The binder covers a patch of β-strands on the beta subunit of Pyrococcus furiosus acetate-CoA ligase (ADP-forming) II, along with neighbouring loops and the charged face of a helix.

Target sequence: MKGEALKIIEEVLAQGRTAMVEYEAKQVLKAYGLPVPEEKLAKTLDEALKYAEEIGYPVAMKLMSPQILHKSDAKVVMLNIKSPEELKKKWEEIHENARKYRPDAEIFGVLIAPMLKPGREVIIGVTEDPQFGHAIMFGLGGIFVEILKDVTFRIIPITEKDARKMITEIKAYPILAGARGEEPADIEAIVDMLLKVSKLVDDLKDYIKEMDLNPVFVYRKGEGAVVVDARIILKG

Starting minibinder, 82 residues: MNQDETIEDYARRAKERGLGIAFIKVLALIAATLQAVDNDDDAAIERIIESIRRSKLTERQKAFLIGMVENYAEYLKEKNRQ

Predicted starting complex, target first:
């Protein structure tokens, strides 16, 4: 766990970087057993076609560049790619968009990812105060966080009790619990993720400044969760 | 008032008083205080206050943050009795 994650972090720092690209961040999460999709980094079109066949259409493509961290602004996320012909077109488009946005961007490759079925969106975040430590945040996505400010916080490390209270104390908790006759979300998967994020950040507290898992898709009770997008900022 | 509203309220009060206290510092201390009260850990509250006393913050910043920790801990304990 720690040794594997630390190798990735040290390589990023050795390059003079503190912002990890999504692929690197997801490998760190995977080292701690956090649920990430089976994604593969393609450096050529031929690799992308091969990986898409292995993963299964439809796929998504995301450009990996240390100079392009806000992928939506750069239009370097391509969704719902249904065939090899579509992939070839979108490969050209994603690289053209990267060049237009940042002409000198270093391209590590294109992340090939499955199109994930929709789930309940949640956010798990971490930020640090240098004096008082890392705070972990939980909330639902979209307007619940941005407008309603319906979030909870704890200081890392957290216990299972802390994780459960973080979840139940958001105002929107009934939505997760299925109080309106909806099927309950997999609360146990969220508890497990919070504990694993806490373990990861506590082990690596000398290196991690910020983390953002946004969104995480949470499925029905017993069906798990998956990290859709991940960002990690290191202290440098 | 929930935790986030409490953080925002104290951060706003600090800003209005010109104290120069970072939002993340208010957030971290409120989170730690909640955690200590949830665990019935009065010793943890004392450790939080002592860490503020030992910091390189100004005396005005320390007084504000210690008051915040004490008031929030008291509020949470009273709420838990209801």
């Amino acid at each position: 766990m720690k040794g594997e994650a630390l190798k990735i972090i040290e390589e990023v720092l050795a390059q003079g970087r503190t912002a990890m690209v999504e692929y690197e961040a997801k490998q760190v999460l995977k080292a701690y057993g956090l649920p990430v999709p089976e994604e593969k980094l393609a450096k050529t079109l031929d690799e992308a076609l091969k990986y898409a066949e292995e993963i299964g259409y439809p796929v998504a493509m995301k450009l990996m560049s240390p100079q392009i961290l806000h992928k939506s602004d750069a239009k370097v996320v391509m969704l719902n790619i249904k065939s090899p012909e579509e992939l070839k077109k979108k490969w050209e488009e994603i690289h053209e968009n990267a060049r237009k946005y940042r002409p000198d961007a270093e391209i590590f490759g294109v992340l090939i990812a499955p199109m994930l079925k929709p789930g309940r969106e949640v956010i798990i975040g971490v930020t640090e105060d240098p004096q008082f430590g890392h705070a972990i945040m939980f909330g639902l996505g979209g307007i619940f966080v941005e407008i309603l400010k319906d979030v909870t916080f704890r200081i890392i490390p957290i216990t299972e009790k802390d994780a459960r209270k973080m979840i139940t104390e958001i105002k929107a908790y009934p939505i997760l619990a299925g109080a309106r006759g909806e099927e309950p979300a997999d609360i146990e998967a969220i508890v497990d993720m919070l504990l694993k994020v806490s373990k990861l950040v506590d082990d690596l507290k000398d290196y991690i400044k910020e983390m953002d898992l946004n969104p995480v898709f949470v499925y029905r009770k017993g069906e798990g969760a998956v990290v859709v997008d991940a960002r990690i900022i290191l202290k440098g | 008032m929930n935790q986030d509203e409490t953080i925002e309220d104290y951060a706003r009060r600090a800003k209005e008083r010109g104290l120069g206290i970072a939002f993340i510092k208010v957030l971290a201390l409120i989170a730690a205080t909640l955690q200590a009260v949830d665990n019935d850990d009065d010793a943890a509250i004392e450790r939080i206050i002592e860490s503020i006393r030992r910091s390189k913050l100004t005396e005005r910043q320390k007084a504000f943050l210690i008051g915040m920790v004490e008031n929030y801990a008291e509020y949470l304990k009273e709420k838990n009795r209801q």

Every structure here is computed, and every verdict on binding comes from a prediction, not a measurement. Residues numbered above 100 are the target's, and the rest are the binder's.

Binder helix 2 runs past the target's hydrophobic Phe132, Phe153 and Ile155 to Arg154, Lys161 and Asp162. Helix 1 meets Phe153 and Lys171, and helix 3 touches Phe132. Each variant is built on the template, the best design so far.

I24V/L27I/L76A is predicted to bind about as tightly as the starting template. On helix 2, Val24 still lies against target residues Thr127 to Asp129 and Ile27 against Phe153, as suits conservative swaps. Position 76, on helix 4, makes no lasting target contact. The swaps are not kept.

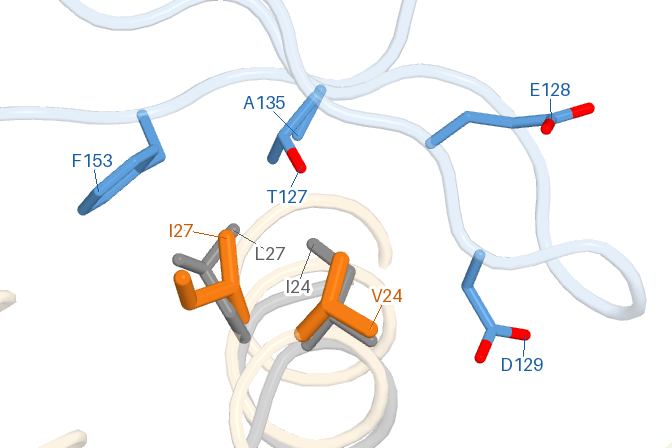
I24V/L27I beside target Thr127, Asp129 and Phe153, with old side chains gray, new ones orange and target residues blue. Dashes in these pictures mark polar contacts in a single prediction; the text goes by what most predictions agree on, which may be fewer bonds.

For Q3L/A28E/L34Y, the computed outcome is a large loss. The binder can no longer be placed reliably. In the template, Gln3 hydrogen-bonds to the target's Phe153 backbone, Ala28 grazes Asp129, and Leu34 rests on Arg154. Losing that bond or putting an acid beside Asp129 could each hurt.

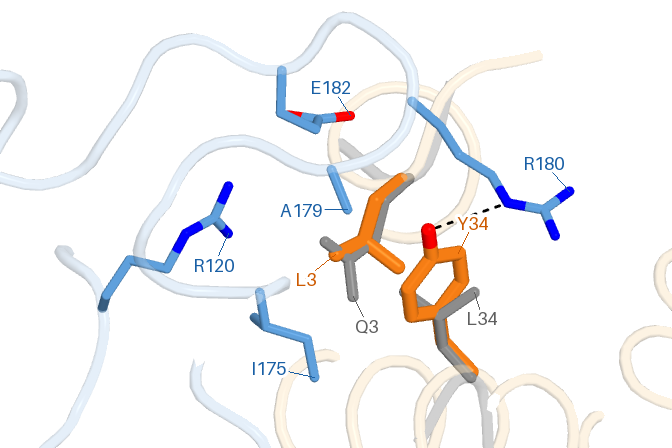
L34Y and Q3L, with the old binder overlaid on the new pose, near target Arg120, Ile175 and Arg180.

The model suggests that D4A/I24V raises affinity, and this becomes the template. On helix 1, Asp4 lay against target Val151, which Ala4 only brushes. Val24 keeps Thr127 and Asp129 but lets go of Glu128. Removing a charge from beside a hydrophobic residue may help, though neither swap is tested alone.

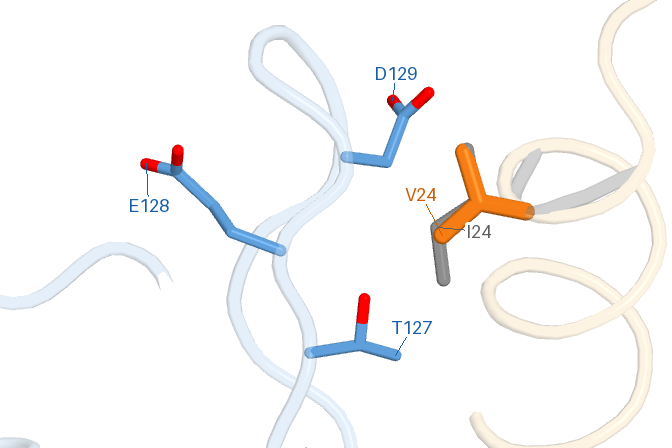
I24V beside target Thr127, Glu128 and Asp129.

V24P/L34Q is expected to be on par with the template, which stands. Pro24 holds target Asp129 but not Thr127, and Gln34 lies against Arg154 as leucine did. Position 34 appears to accept a polar side chain.

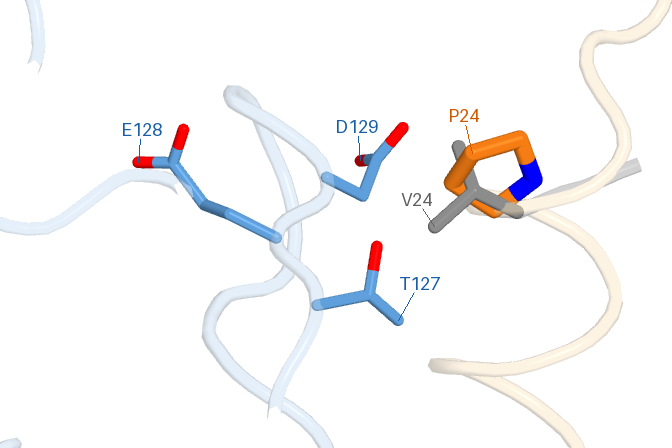
V24P beside target Thr127, Glu128 and Asp129.

With Q3S/E5R, the predicted result is a slight loss. The short Ser3 gives up the hydrogen bond to the target's Phe153 backbone, and Arg5 replaces a salt bridge to Lys171 with a like charge. Either could explain the decline, which new contacts from the binder's Met1 and Asn2 may soften.

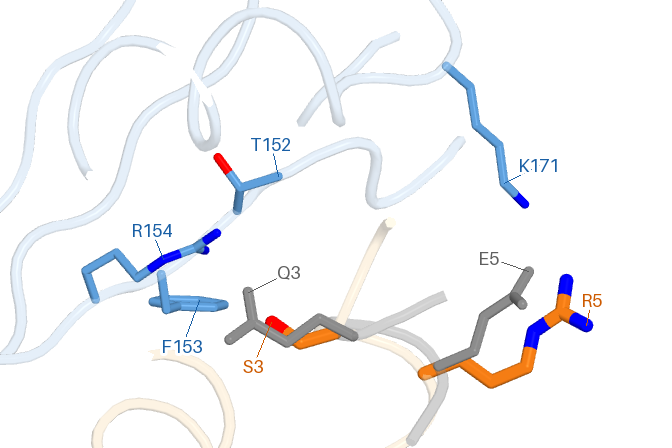
Q3S/E5R near target Phe153 and Lys171.

Modelling puts affinity slightly higher for F23K/N39H, and both swaps are carried forward. On helix 2, Asn39 only grazed target Lys161 and Asp162, whereas His39 hydrogen-bonds to Asp162. That bond is a plausible cause, although an indirect effect from position 23, which has no lasting target contact, cannot be excluded.

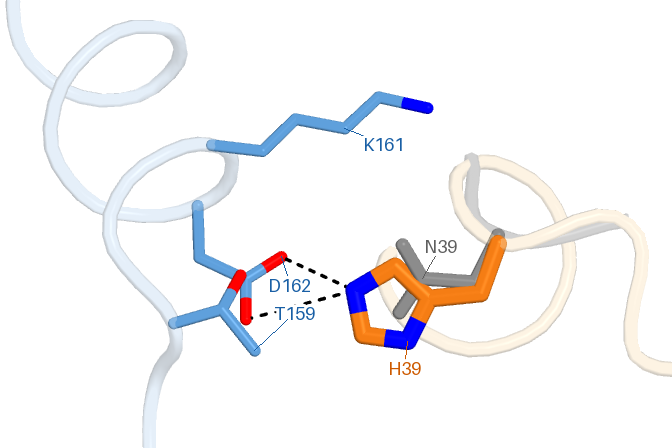
N39H near target Thr159, Lys161 and Asp162.

A28S/Q35L is predicted to bind far more loosely than the template, with no dependable placement. The binder's Gln35 had hydrogen-bonded to the backbone of target Ile155 and Pro157, which a leucine side chain cannot do. This seems the likelier cause, but Ser28 also adds a hydroxyl where alanine faced Phe132 and Ile155.

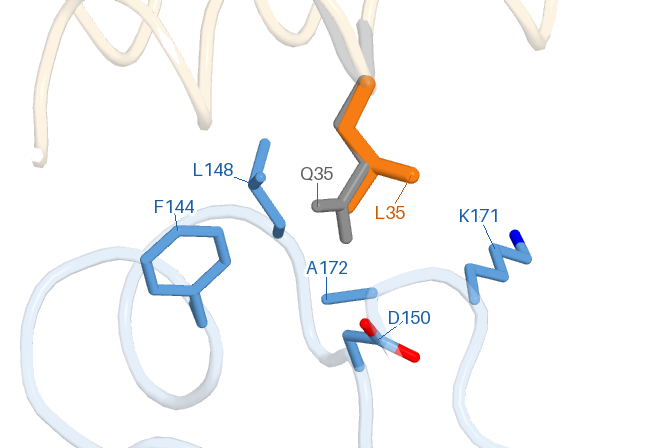
Q35L, with the old binder overlaid on the new pose, near target Phe144, Leu148 and Lys171.

Against the template, K25Q/A32F is a computed loss. Gln25 still touches target Asp129 but lacks lysine's salt bridge to it, its hydrogen bond to Gln131 and its contact with Phe132. Phe32 meets Ile155 as alanine did, while the binder's Asp38 loses its bond to Lys161. Both the missing charge and the added bulk may contribute.

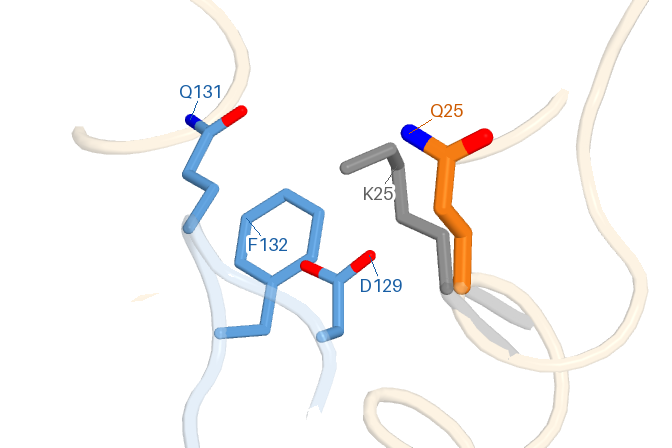
K25Q beside target Asp129, Gln131 and Phe132.

The model suggests that A28T/H39Y leaves affinity where it was, so neither swap is kept. Thr28 settles against target Asp129, Phe132 and Ile155, which alanine only skimmed, and Tyr39 adds a hydrogen bond to Thr159. Losses elsewhere may cancel this: the binder's Gln35 releases Pro157, and Asp38 its salt bridge to Arg154.

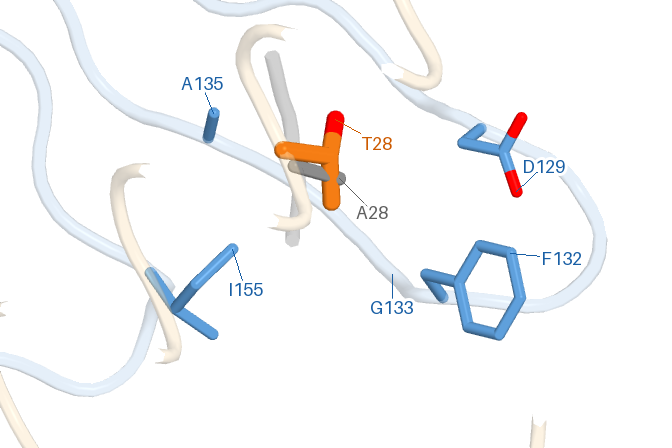
A28T among target Asp129, Phe132 and Ile155.

I7Y/V24H is predicted to match the template, which stays. Tyr7 covers target Phe153 as isoleucine did, and His24 trades contact with Thr127 for a hydrogen bond to Asp129. Both sites seem to have room for a ring, without evident benefit.

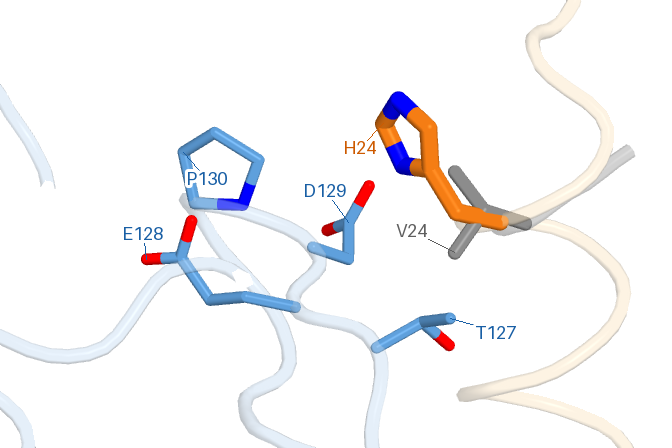
V24H beside target Thr127, Asp129 and Pro130.

The modelled outcome for N2W/A32L is a slight loss. Trp2, in the binder's opening loop, lies against target Glu169 and Lys171, and Leu32 reaches Phe132 as well as Ile155. However, the binder's Gln35 loses its bond to Pro157 and Ile52 leaves Phe132. As with phenylalanine, bulk at position 32 may disturb the neighbouring fit.

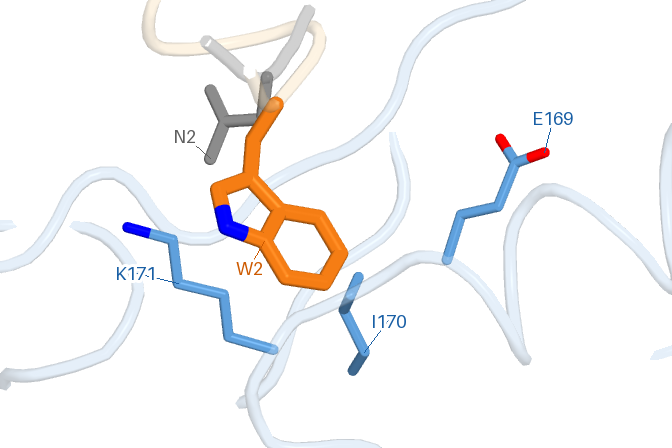
N2W near target Glu169, Ile170 and Lys171.

Modelling leaves affinity far lower after L29Y/Q35D/H39Y. The shorter Asp35 loses glutamine's packing and backbone bonds and puts a negative charge near target Asp162, a likely source of trouble. The binder's Ala31 also comes away from Phe153 and Arg154. New hydrogen bonds from Tyr29 to Gln131 and from Tyr39 to Thr159 evidently do not compensate.

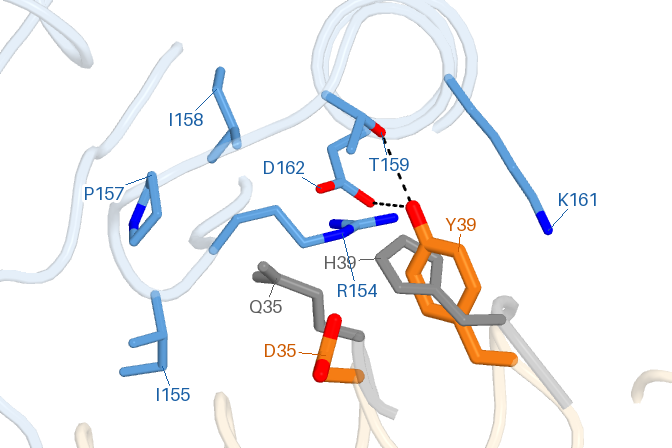
Q35D/H39Y near target Ile155, Pro157, Thr159 and Asp162.

L27M/I52M is expected to bind more loosely than the template. Met27 keeps target Phe153 and adds Thr127, and Met52, on helix 3, keeps Phe132, though the binder's Val24 loses Asp129. These contacts do not readily explain the drop.

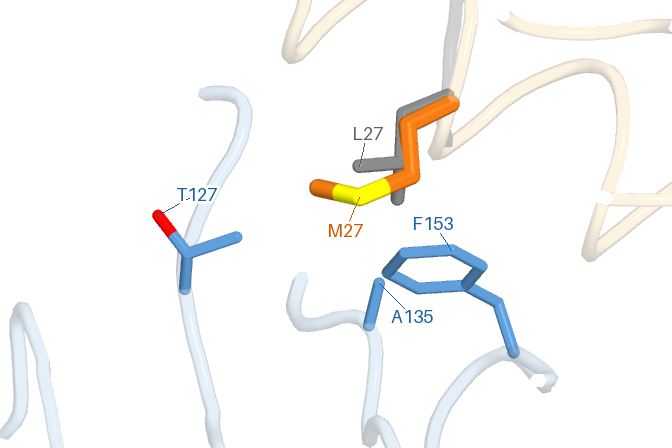
L27M beside target Thr127, Ala135 and Phe153.

For L27I/L34H/H39Y, the prediction is a slight gain, making it the new template. Ile27 stays on target Phe153, while His34 keeps Arg154 and adds a hydrogen bond to Glu169. Tyr39 bonds to Thr159 as well as Asp162 and leans on Lys161. Side chains that both pack and hydrogen-bond may suit this charged edge, but no swap earns the credit alone, and H39Y has also appeared without a gain.

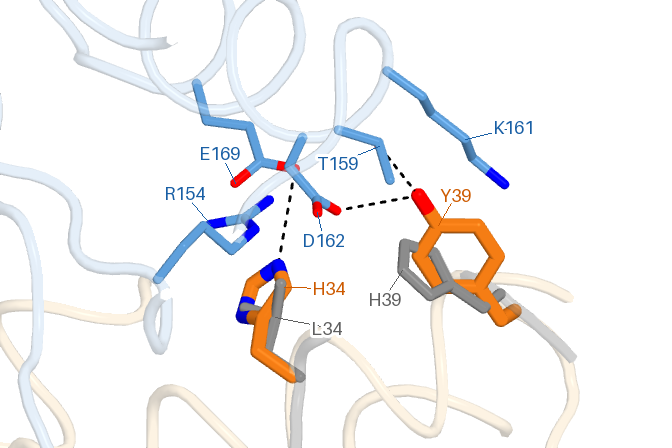
H39Y and L34H near target Arg154, Thr159, Asp162 and Glu169.

The model shows little change in affinity with A22S/V24T, and the template holds. Ser22, in a loop, and Thr24 each gain a hydrogen bond to target Asp129, while position 24 gives up Thr127 and Glu128. The new bonds may do little more than replace bonds to water.

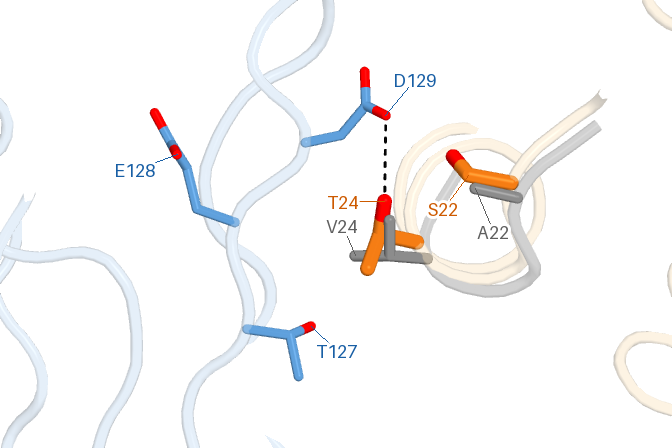
V24T and A22S beside target Thr127, Glu128 and Asp129.

V24K/Q35F/D38G is predicted to be far weaker than the template, and its position on the target is uncertain. Phe35 lacks the amide that bonded to the target's Ile155 backbone, and Gly38 cannot form aspartate's salt bridges to Arg154 and Lys165. Glycine may also loosen helix 2. Lys24 is a less obvious suspect, since its position accepts varied residues.

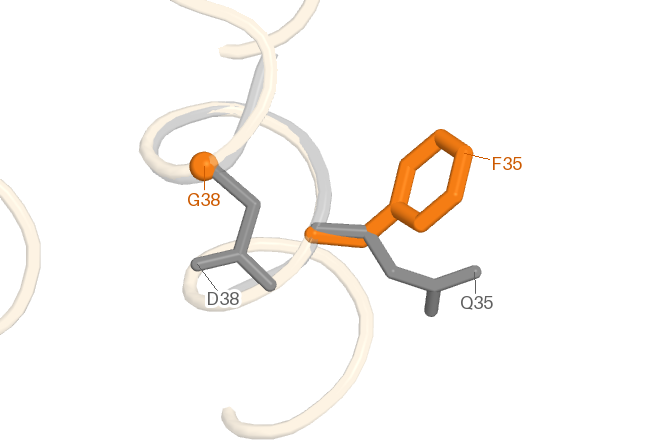
D38G and Q35F, with the old binder overlaid on the new pose.

N2R/A4S/Y39E computes as a wash and is not kept. Arg2 and Ser4 hydrogen-bond to the target backbone at Glu169 and Lys149, respectively. Glu39 exchanges tyrosine's bonds for a salt bridge to Lys161 but sits near the like-charged Asp162. With the binder's Glu5 and His34 also losing their polar links, gains and losses appear to balance.

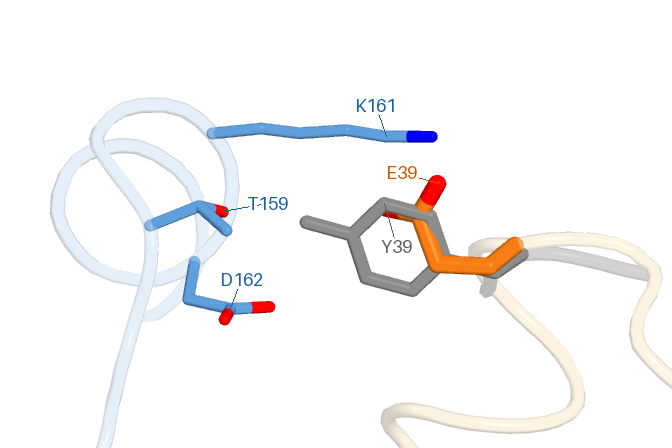
Y39E near target Thr159, Lys161 and Asp162.

According to the model, E5D/V24N leaves affinity about the same, and the template is unchanged. Asp5 preserves the salt bridge to target Lys171, suggesting that either acid will serve. Asn24 keeps Thr127 and bonds to the Glu128 backbone, but no longer rests on Asp129.

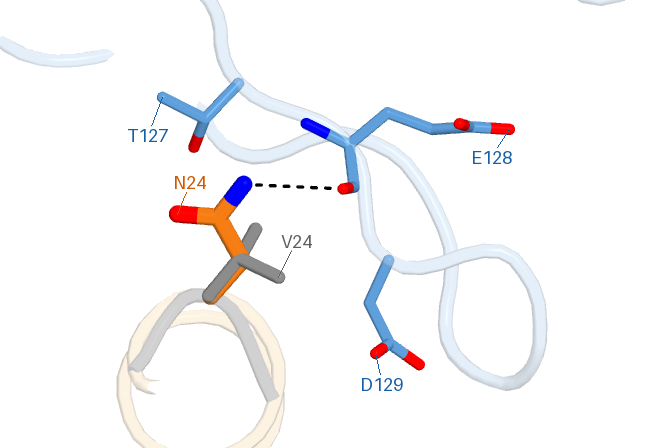
V24N beside target Thr127, Glu128 and Asp129.

The best design overall carries D4A/F23K/I24V/L27I/L34H/N39Y and is predicted to bind far better than the start.

Final sequence: MNQAETIEDYARRAKERGLGIAKVKVIALIAATHQAVDYDDDAAIERIIESIRRSKLTERQKAFLIGMVENYAEYLKEKNRQ

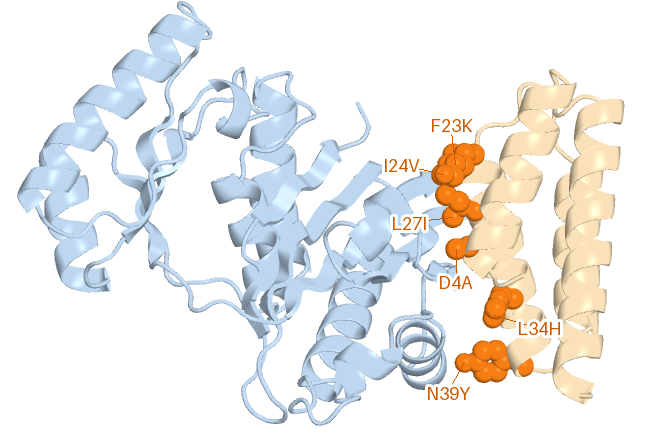
The final complex, with the target pale blue, the binder pale orange and side chains that differ from the start as orange spheres.

The predictions favor a binder anchored by helix 2, with Gln35 hydrogen-bonding to the target's Ile155 backbone. Every variant that replaces this glutamine fares far worse, though always alongside other swaps. They also favor keeping complementary charges: binder Lys25 against target Asp129, Asp38 against Arg154 and Lys165, and an acid at position 5 against Lys171.

In the preferred arrangement, binder Gln3, Ile7, Ile27 and Ala31 cover target Phe153, while Leu29 and Ile52 cover Phe132. Positions 28 and 32 stay small, position 4 is small and neutral, and His34 and Tyr39 offer hydrogen-bonding rings to the charged edge. Position 24 is permissive. The computed losses argue against bulk at 32, acids at 28 or 35, and the pair of methionines at 27 and 52. Added contacts bring little predicted benefit when established ones are lost in exchange.